# Mutating a minibinder against a DOMON-like domain protein

The target was a DOMON-like domain-containing protein from Candidatus Deferrimicrobium sp.

Target sequence: MRPRRFLLKPFPGEGNPAGLTIGGSIGRRADTLSILYEVRGDLSKVLIPAAADAPRRQDRLWEETCLELFLGTEVSGEYWELNLSPAGHWNVYRFTRYREGMREETAIPSLPFEVRRDPEALILAAEIGVGRIVPADKDLGATVAAVIGTTDGGKSHWAPVHPASRPDFHRRDGFALILSAVYPPFGS

Starting binder: MTREELDERAYEALRALIEAMKDGGNGRRFDSTASDAEISALLKELHQLERESRRRDRDEDDDDDDDA

In silico complex, binder last:
């Protein structure tokens, strides 16, 4: 199965003062997700949290610049939100249904990922074991997202699609990236 | 190269890129101001393989759908 390429769009009307393009790739092999985010543009206009000495699980990471992944299956209203801060902090939340029953997902005790930055690009990449939270035999619906804070005090919400009249990454009709459970041998 | 071989190569390119980012010695810390030329080359390879895989998939679906 090939990685799925994604391109994020800012929510209509929120602007793009840093001239960003945000895209990447997400793939699934067995119980592992591989994800790459590429944020390119004038990063001097983006508020990017400084690297932390001791990255850890942390609440409310979306209040600053943050990369996100949402996952669900077609057989349940249950879904997960994964947050990855450029500082190295992370979290995983489980929801029992649309914006309800939010709890930290303790089945994922660590989430290592890599961050690189130069003046024109922020690259963030992770391999995420999801075997303890999602069924191995079911396709995943996913979306990726970004919250971008800019030096002018603005904030923008980026996703491949925006199905609602306001930014809303939790809507299941936005989980358009299908990550197949079946990964047959080449030639099947 | 078959569509499946392109797909496997694209996946392996993504994995190689992630692994190279670890080997760059700067994993979770934000302290580099310059691009690693190796990372840039791997990104270009990944994008190229992804584009070729999508193009090949469309061509095969149009011409010999499910018969191959």
């Amino acid at each position: 199965m090939r990685p799925r390429r994604f391109l994020l769009k800012p929510f209509p009307g929120e602007g793009n003062p840093a001239g960003l393009t945000i895209g990447g790739s997400i793939g699934r092999r067995a119980d592992t997700l591989s994800i790459l985010y590429e944020v390119r543009g004038d990063l001097s206009k983006v508020l990017i949290p400084a690297a932390a000495d001791a990255p850890r699980r942390q609440d409310r990471l979306w209040e600053e610049t943050c990369l996100e992944l949402f996952l669900g299956t077609e057989v349940s209203g249950e879904y997960w939100e994964l947050n990855l801060s450029p500082a190295g902090h992370w979290n995983v939340y489980r929801f029992t249904r649309y914006r309800e029953g939010m709890r930290e997902e303790t089945a994922i005790p660590s989430l290592p990922f890599e961050v690189r930055r130069d003046p024109e690009a922020l690259i963030l990449a992770a391999e995420i074991g999801v075997g303890r939270i999602v069924p191995a035999d079911k396709d995943l619906g996913a979306t990726v997202a970004a919250v971008i804070g800019t030096t002018d005090g603005g904030k923008s919400h980026w996703a491949p699609v925006h199905p609602a009249s306001r930014p809303d990454f939790h809507r299941r009709d936005g989980f358009a990236l299908i990550l197949s459970a079946v990964y047959p041998p080449f030639g099947s | 190269m078959t569509r499946e071989e392109l797909d496997e190569r694209a996946y392996e390119a993504l994995r190689a890129l992630i692994e190279a980012m670890k080997d760059g010695g700067n994993g979770r810390r934000f302290d580099s101001t310059a691009s690693d030329a190796e990372i840039s080359a791997l990104l270009k390879e990944l994008h190229q393989l992804e584009r070729e895989s999508r193009r090949r998939d469309r061509d095969e679906d149009d011409d010999d759908d499910d018969d191959a």

All structures and effects on binding described here were computed, and none was measured in the laboratory.

## Step 1: L14->F/G24->W

In the binder's first helix, L14 rested against target P3, S25 and S34, while G24 grazed target R116. Predicted affinity decreased, so the starting design remained the reference.

F14 added target I26, W24 lay against target V115 and R116, and the binder shifted position. The rings may have been hard to accommodate despite their extra contacts, though either mutation could have been responsible.

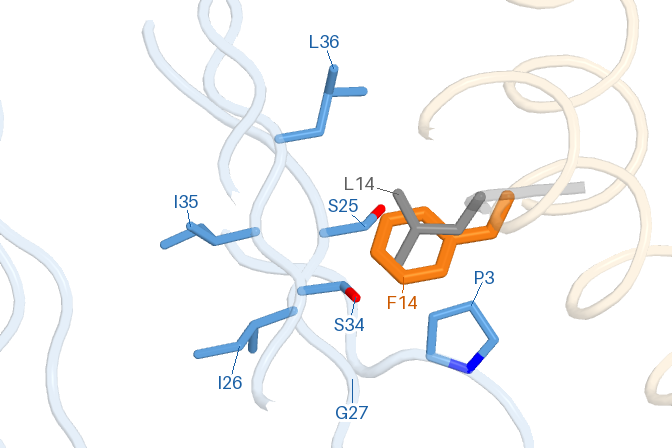
L14->F, with the old side chain gray, the new one orange, and target residues including P3, S25, I26 and S34 blue. Throughout, dashed lines are the polar contacts of just the one model drawn; a bond that most other predictions lack is treated as absent in the text.

## Step 2: E8->I/L43->Y

Binder E8 formed a salt bridge with target R29, and L43, in the second helix, touched target E38. The variant was predicted to bind more weakly.

Y43 spread across target L36, E38 and I123, but I8 had no lasting partner. Isoleucine cannot pair with arginine's charge, so the lost bridge was one plausible cost.

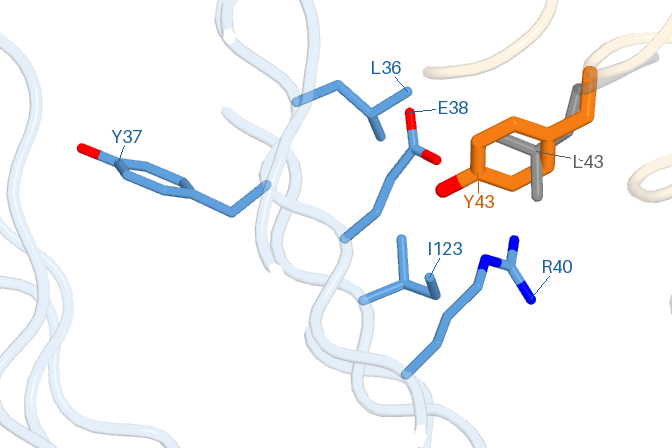
L43->Y beside target L36, E38 and I123.

## Step 3: S40->D/S53->N

Both serines sat in the binder's second helix, where S40 made no consistent contact and S53 brushed target R2. Predicted affinity increased, and this design became the reference.

N53 settled against R2, while D40 still lacked a steady partner. Asparagine's longer reach may have helped, as might added negative charge facing an arginine-rich surface, but the two were not separated.

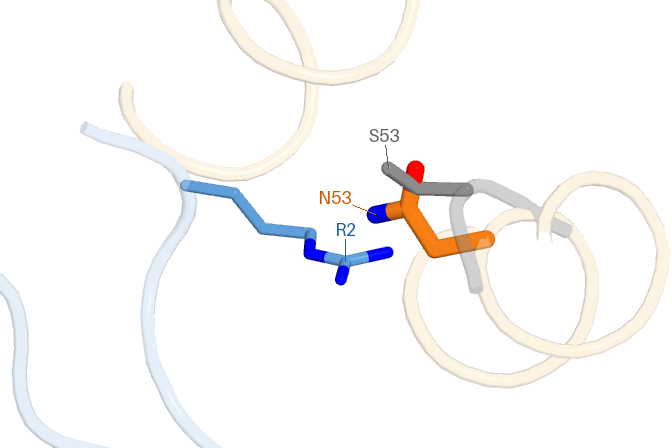
S53->N beside target R2.

## Step 4: R3->Q/D7->Q/L14->E/D36->E

Binder R3 and D7 lay by target R2, L14 touched target P3 and S34, and D36 skimmed target R116. This combination scored far below the reference.

No reliable binding arrangement emerged, so the new contacts were unknown. L14->E was a reasonable suspect, because moving a carboxylate out of water into a packed site is costly without a compensating charge.

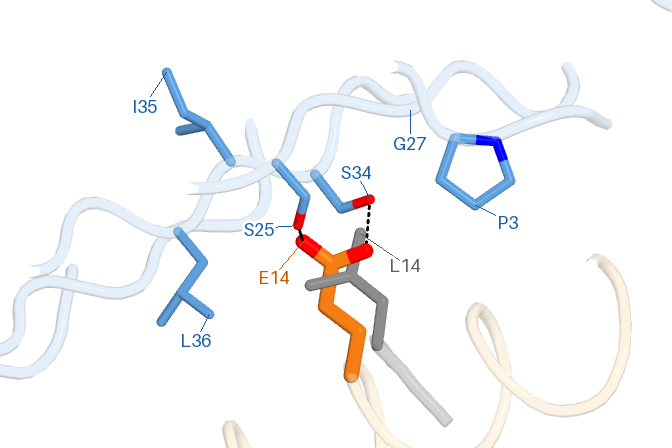
L14->E with target P3, S25, S34 and L36.

## Step 5: D7->N/G24->Y/N26->R/D66->L

Binder D7 leaned on target R2, whereas G24, N26 and the tail residue D66 had no persistent contacts. The variant was predicted to bind more tightly and became the reference.

N7 stayed against R2, and Y24 met target R116. Binder D36 gained a backbone hydrogen bond with R116, and both D36 and D40 formed salt bridges to it in this model. Surrounding that arginine with an aromatic ring and acids could explain the gain, although no mutation was tested alone.

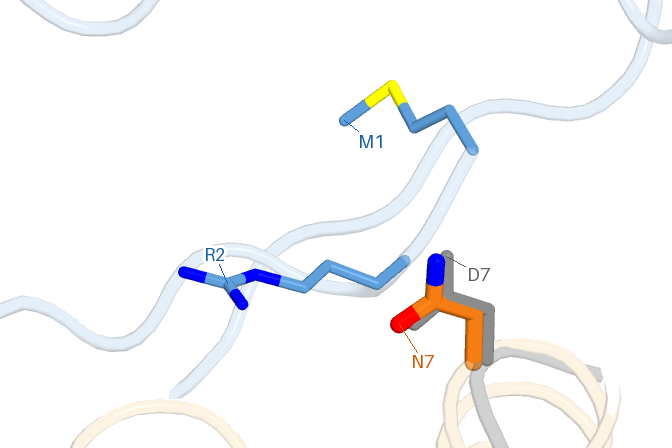
D7->N beside target M1 and R2.

## Step 6: L14->A/L17->G/K22->Q/L46->N

Binder L14 covered target P3 and S34, L17 rested on target L36, K22 paired with target E127, and L46 lightly touched target S25 and L36. The mutations were predicted to impair binding severely.

The binder could not be placed with confidence. Replacing three leucines probably stripped away nonpolar packing, and glycine may also have destabilized the first helix.

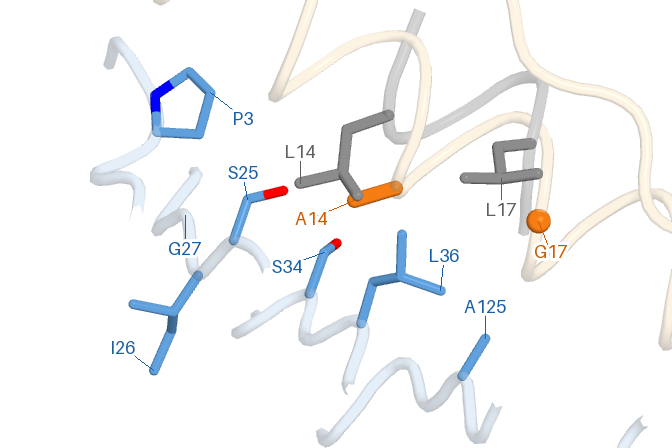
L14->A/L17->G with target P3, S34 and L36.

## Step 7: E4->A/L17->E

Binder E4 had no stable partner in the reference, while L17 sat against target L36. Predicted affinity decreased sharply.

A4 remained unengaged, E17 still lay on L36, and the backbone hydrogen bond between binder D36 and target R116 disappeared. Position 17 was the likelier cause, since the target's leucine offered a charged group nothing in return for its lost water.

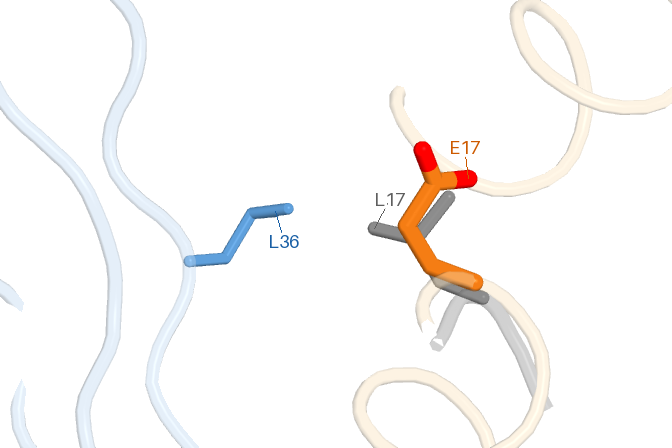
L17->E beside target L36.

## Step 8: R54->Y/D57->A

Late in the second helix, binder R54 grazed target R5 and D57 formed a salt bridge with target R2. The pair was predicted to be deleterious.

Neither replacement held a target contact, and binder M21 lost its packing against target R116. Removing the bridge with no evident compensation may have mattered, though Y54 could have contributed.

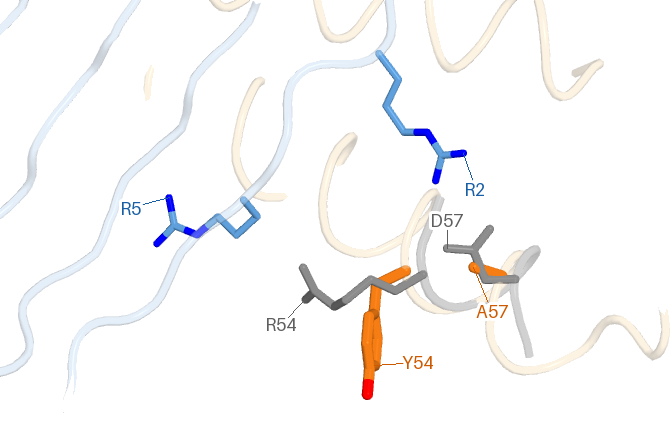
R54->Y/D57->A with target R2 and R5.

## Step 9: I18->V/L42->A/N53->S/L66->D

Binder I18 touched target S34 and E127, and N53 lay against target R2 and hydrogen-bonded to it. L42 and L66 had no regular partners. The set was predicted to be neutral and was not kept.

V18 made only glancing contacts, but S53 preserved a hydrogen bond to R2. New packing of binder L14 on target I26, and of binder L43 on target L36, perhaps offset the smaller side chains.

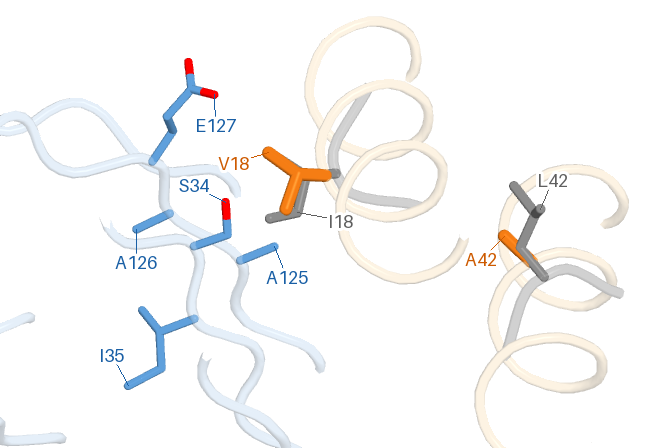
I18->V/L42->A with target S34, A125 and E127.

## Step 10: G25->Y/D57->Q

Binder G25 just reached target E114, and D57 paired with target R2. This variant scored below the reference.

Y25 packed against E114, while Q57 only brushed R2. Target R116 also lost its packing with binder M21 and Y24 and its backbone hydrogen bond with D36. Disruption around R116, the missing salt bridge, or both could have outweighed the new contact.

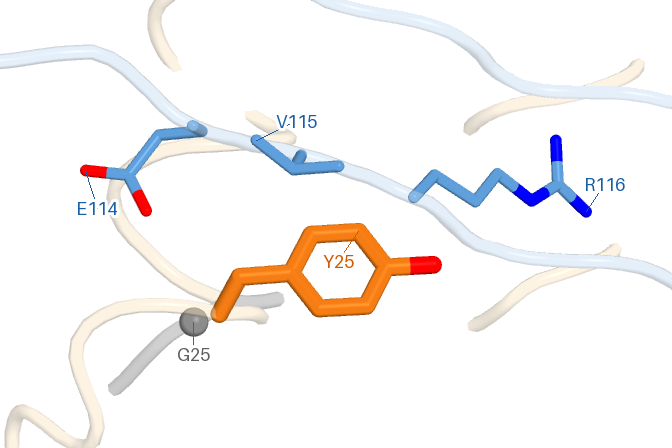
G25->Y near target E114, V115 and R116.

## Step 11: E8->D/Y11->F/L14->F/E50->K

Binder E8 and Y11 engaged target R29, and L14 touched target P3 and S34. E50 made a salt bridge to target R5 and a hydrogen bond to target S25. The design was predicted to bind far more weakly.

The shorter D8 lost its bridge, F11 moved to target M1, and F14 added target S25 and I26. K50 remained against R5 without either polar bond, and binder R15 came close to target R29. Exchanging attraction for repulsion probably contributed, though the phenylalanines could not be cleared.

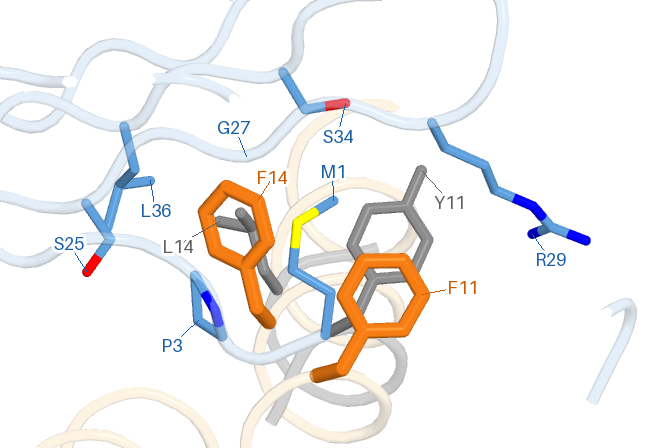
Y11->F/L14->F with target M1, P3, R29 and S34.

## Step 12: N7->D/A10->I/N53->S/D57->Y

Binder N7, N53 and D57 all contacted target R2, while A10 sat on target P3. Predicted affinity was essentially unchanged, and the reference stood.

S53 and Y57 let go of R2, and I10 stayed on P3. D7 formed a salt bridge with R2 and a hydrogen bond with target Y183, suggesting that an acid on the first helix could stand in for one on the second.

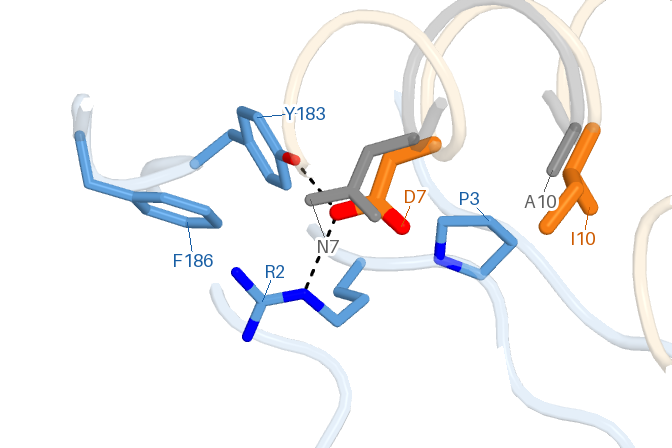
N7->D/A10->I with target R2, P3, Y183 and F186.

## Step 13: L17->E/L43->F/E50->I/D57->M

Binder L17 met target L36, and L43 skimmed target L36, E38, R40 and R116. E50 and D57 bridged to target R5 and R2, respectively. Together the mutations were predicted to be strongly deleterious.

The modelled complex was too uncertain for contacts to be read. A charge at position 17 and the removal of both bridging acids offered likely reasons, leaving the effect of F43 unknown.

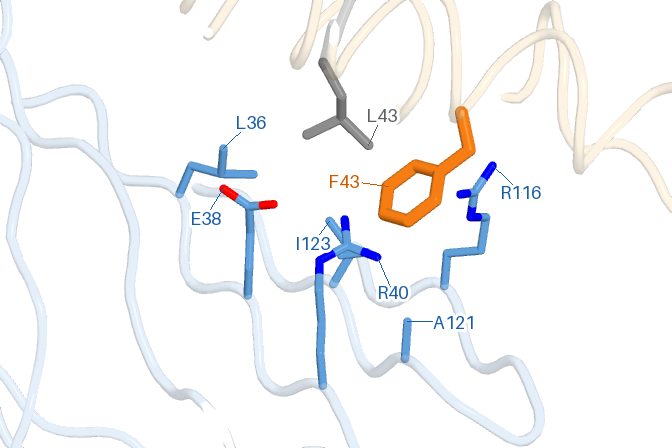
L43->F, laid onto the reference pose, near target L36, E38, R40 and R116.

## Step 14: E4->P/M21->V/S35->G/D61->G

Binder M21 stretched across target E114, V115, R116, I123 and A125, whereas E4, S35 and D61 made no sustained contacts. The variant scored about level with the reference and was set aside.

V21 retained E114 and A125, and the other replacements stayed unengaged. Binder I18 picked up target A125 and binder L43 picked up target E38, possibly compensating for valine's shorter reach.

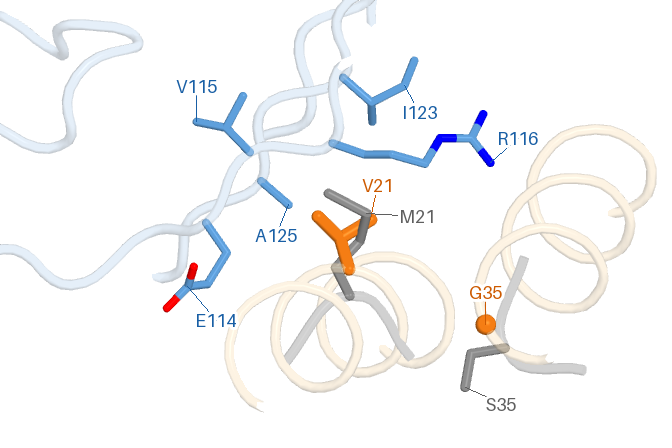
M21->V/S35->G with target E114, R116, I123 and A125.

## Step 15: E8->M/L17->E

Binder E8 paired with target R29, and L17 lay on target L36. A large decrease in predicted affinity followed.

No dependable placement was found. Every variant carrying L17->E had fared very poorly, each with different companions, which pointed to a need for nonpolar contact with L36. Losing E8's bridge may have added to the damage.

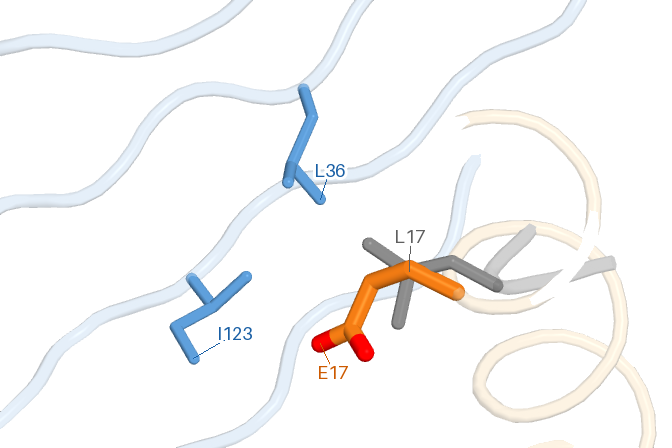
L17->E near target L36 and I123.

## Step 16: I39->Y/H47->R

On the second helix, binder I39 touched target R116 and H47 hydrogen-bonded to target E38. The pair was predicted to leave binding about the same and was not adopted.

Y39 hydrogen-bonded to E38 and touched target I123, while R47 bridged to E38 and hydrogen-bonded to target S25. However, R47 approached the positive target R5, and target R116 lost its backbone bond with binder D36 and its bridge with D40. Gains and losses apparently cancelled.

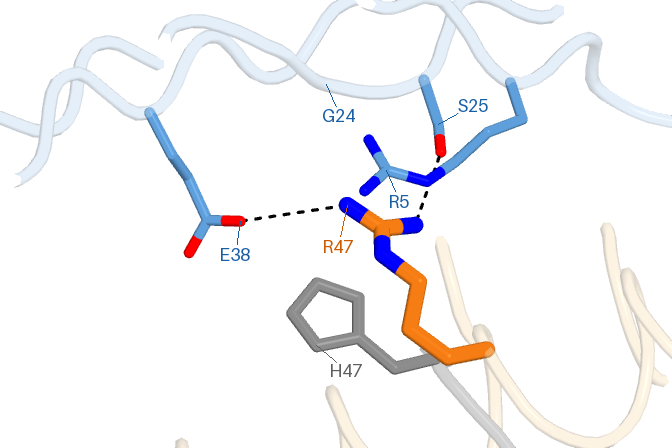
H47->R among target R5, S25 and E38.

## Step 17: R3->Q/R15->L/E45->R/D57->L

Binder R3 sat near the like-charged target R2, R15 bridged to target E127, and D57 bridged to R2. E45 had no steady partner. The combination was predicted to be neutral, leaving the reference in place.

Q3 and R45 were unengaged, and both leucines made only faint contacts. Binder Y11 gained hydrogen bonds to the backbone of target G27, R28 and R29. These bonds, with less repulsion at R2, may have balanced the lost bridges.

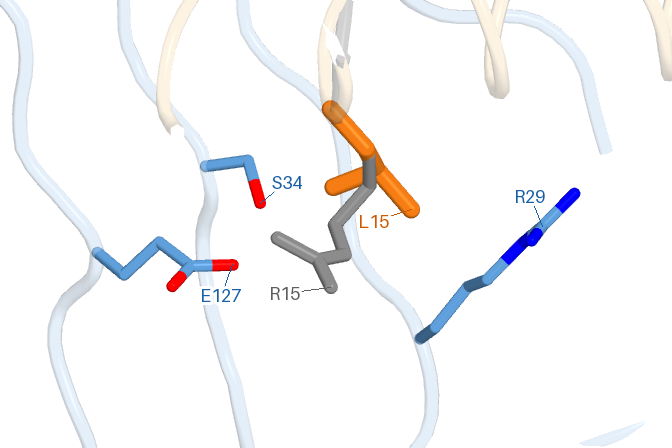
R15->L near target R29, S34 and E127.

## The best design and what the predictions favored

The best design came from step 5. It carried D7->N/G24->Y/N26->R/S40->D/S53->N/D66->L and was predicted to bind more tightly than the start.

Final binder: MTREELNERAYEALRALIEAMKDYGRGRRFDSTASDAEIDALLKELHQLERENRRRDRDEDDDDDLDA

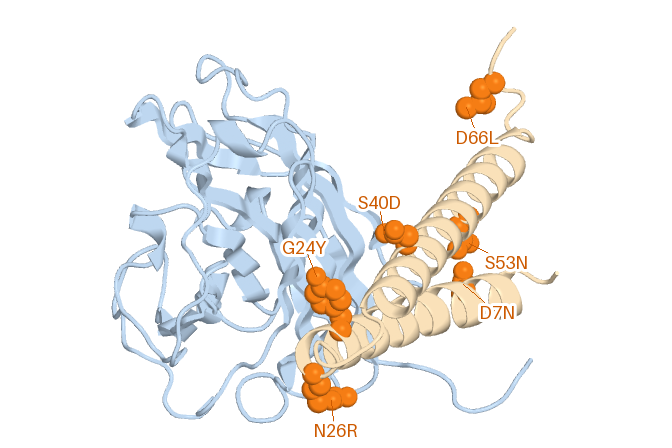
The final complex, with the target pale blue, the binder pale orange, and side chains differing from the start as orange spheres.

The predictions favored a nonpolar face on the binder's first helix, with L14 against target P3 and S34 and L17 against target L36. Binder I18 and M21 extended this face over the target's strands, and each tolerated valine alongside other mutations.

Around that face, the favored design complemented the target's charges. Binder E8 paired with target R29, E50 with target R5, and R15 and K22 with target E127. Binder Y24, D36 and D40 surrounded target R116, while N7, N53 and D57 gave target R2 polar partners. The bridges from binder R15 and D57 appeared replaceable when other contacts formed.

Because mutations always came in groups, these preferences remained inferences. The predictions argued most strongly against variants with an acid at binder position 14 or 17, or with both leucines truncated. They also disfavored variants with phenylalanine at 14 or without the glutamate at 8 or 50, even when larger side chains added contacts.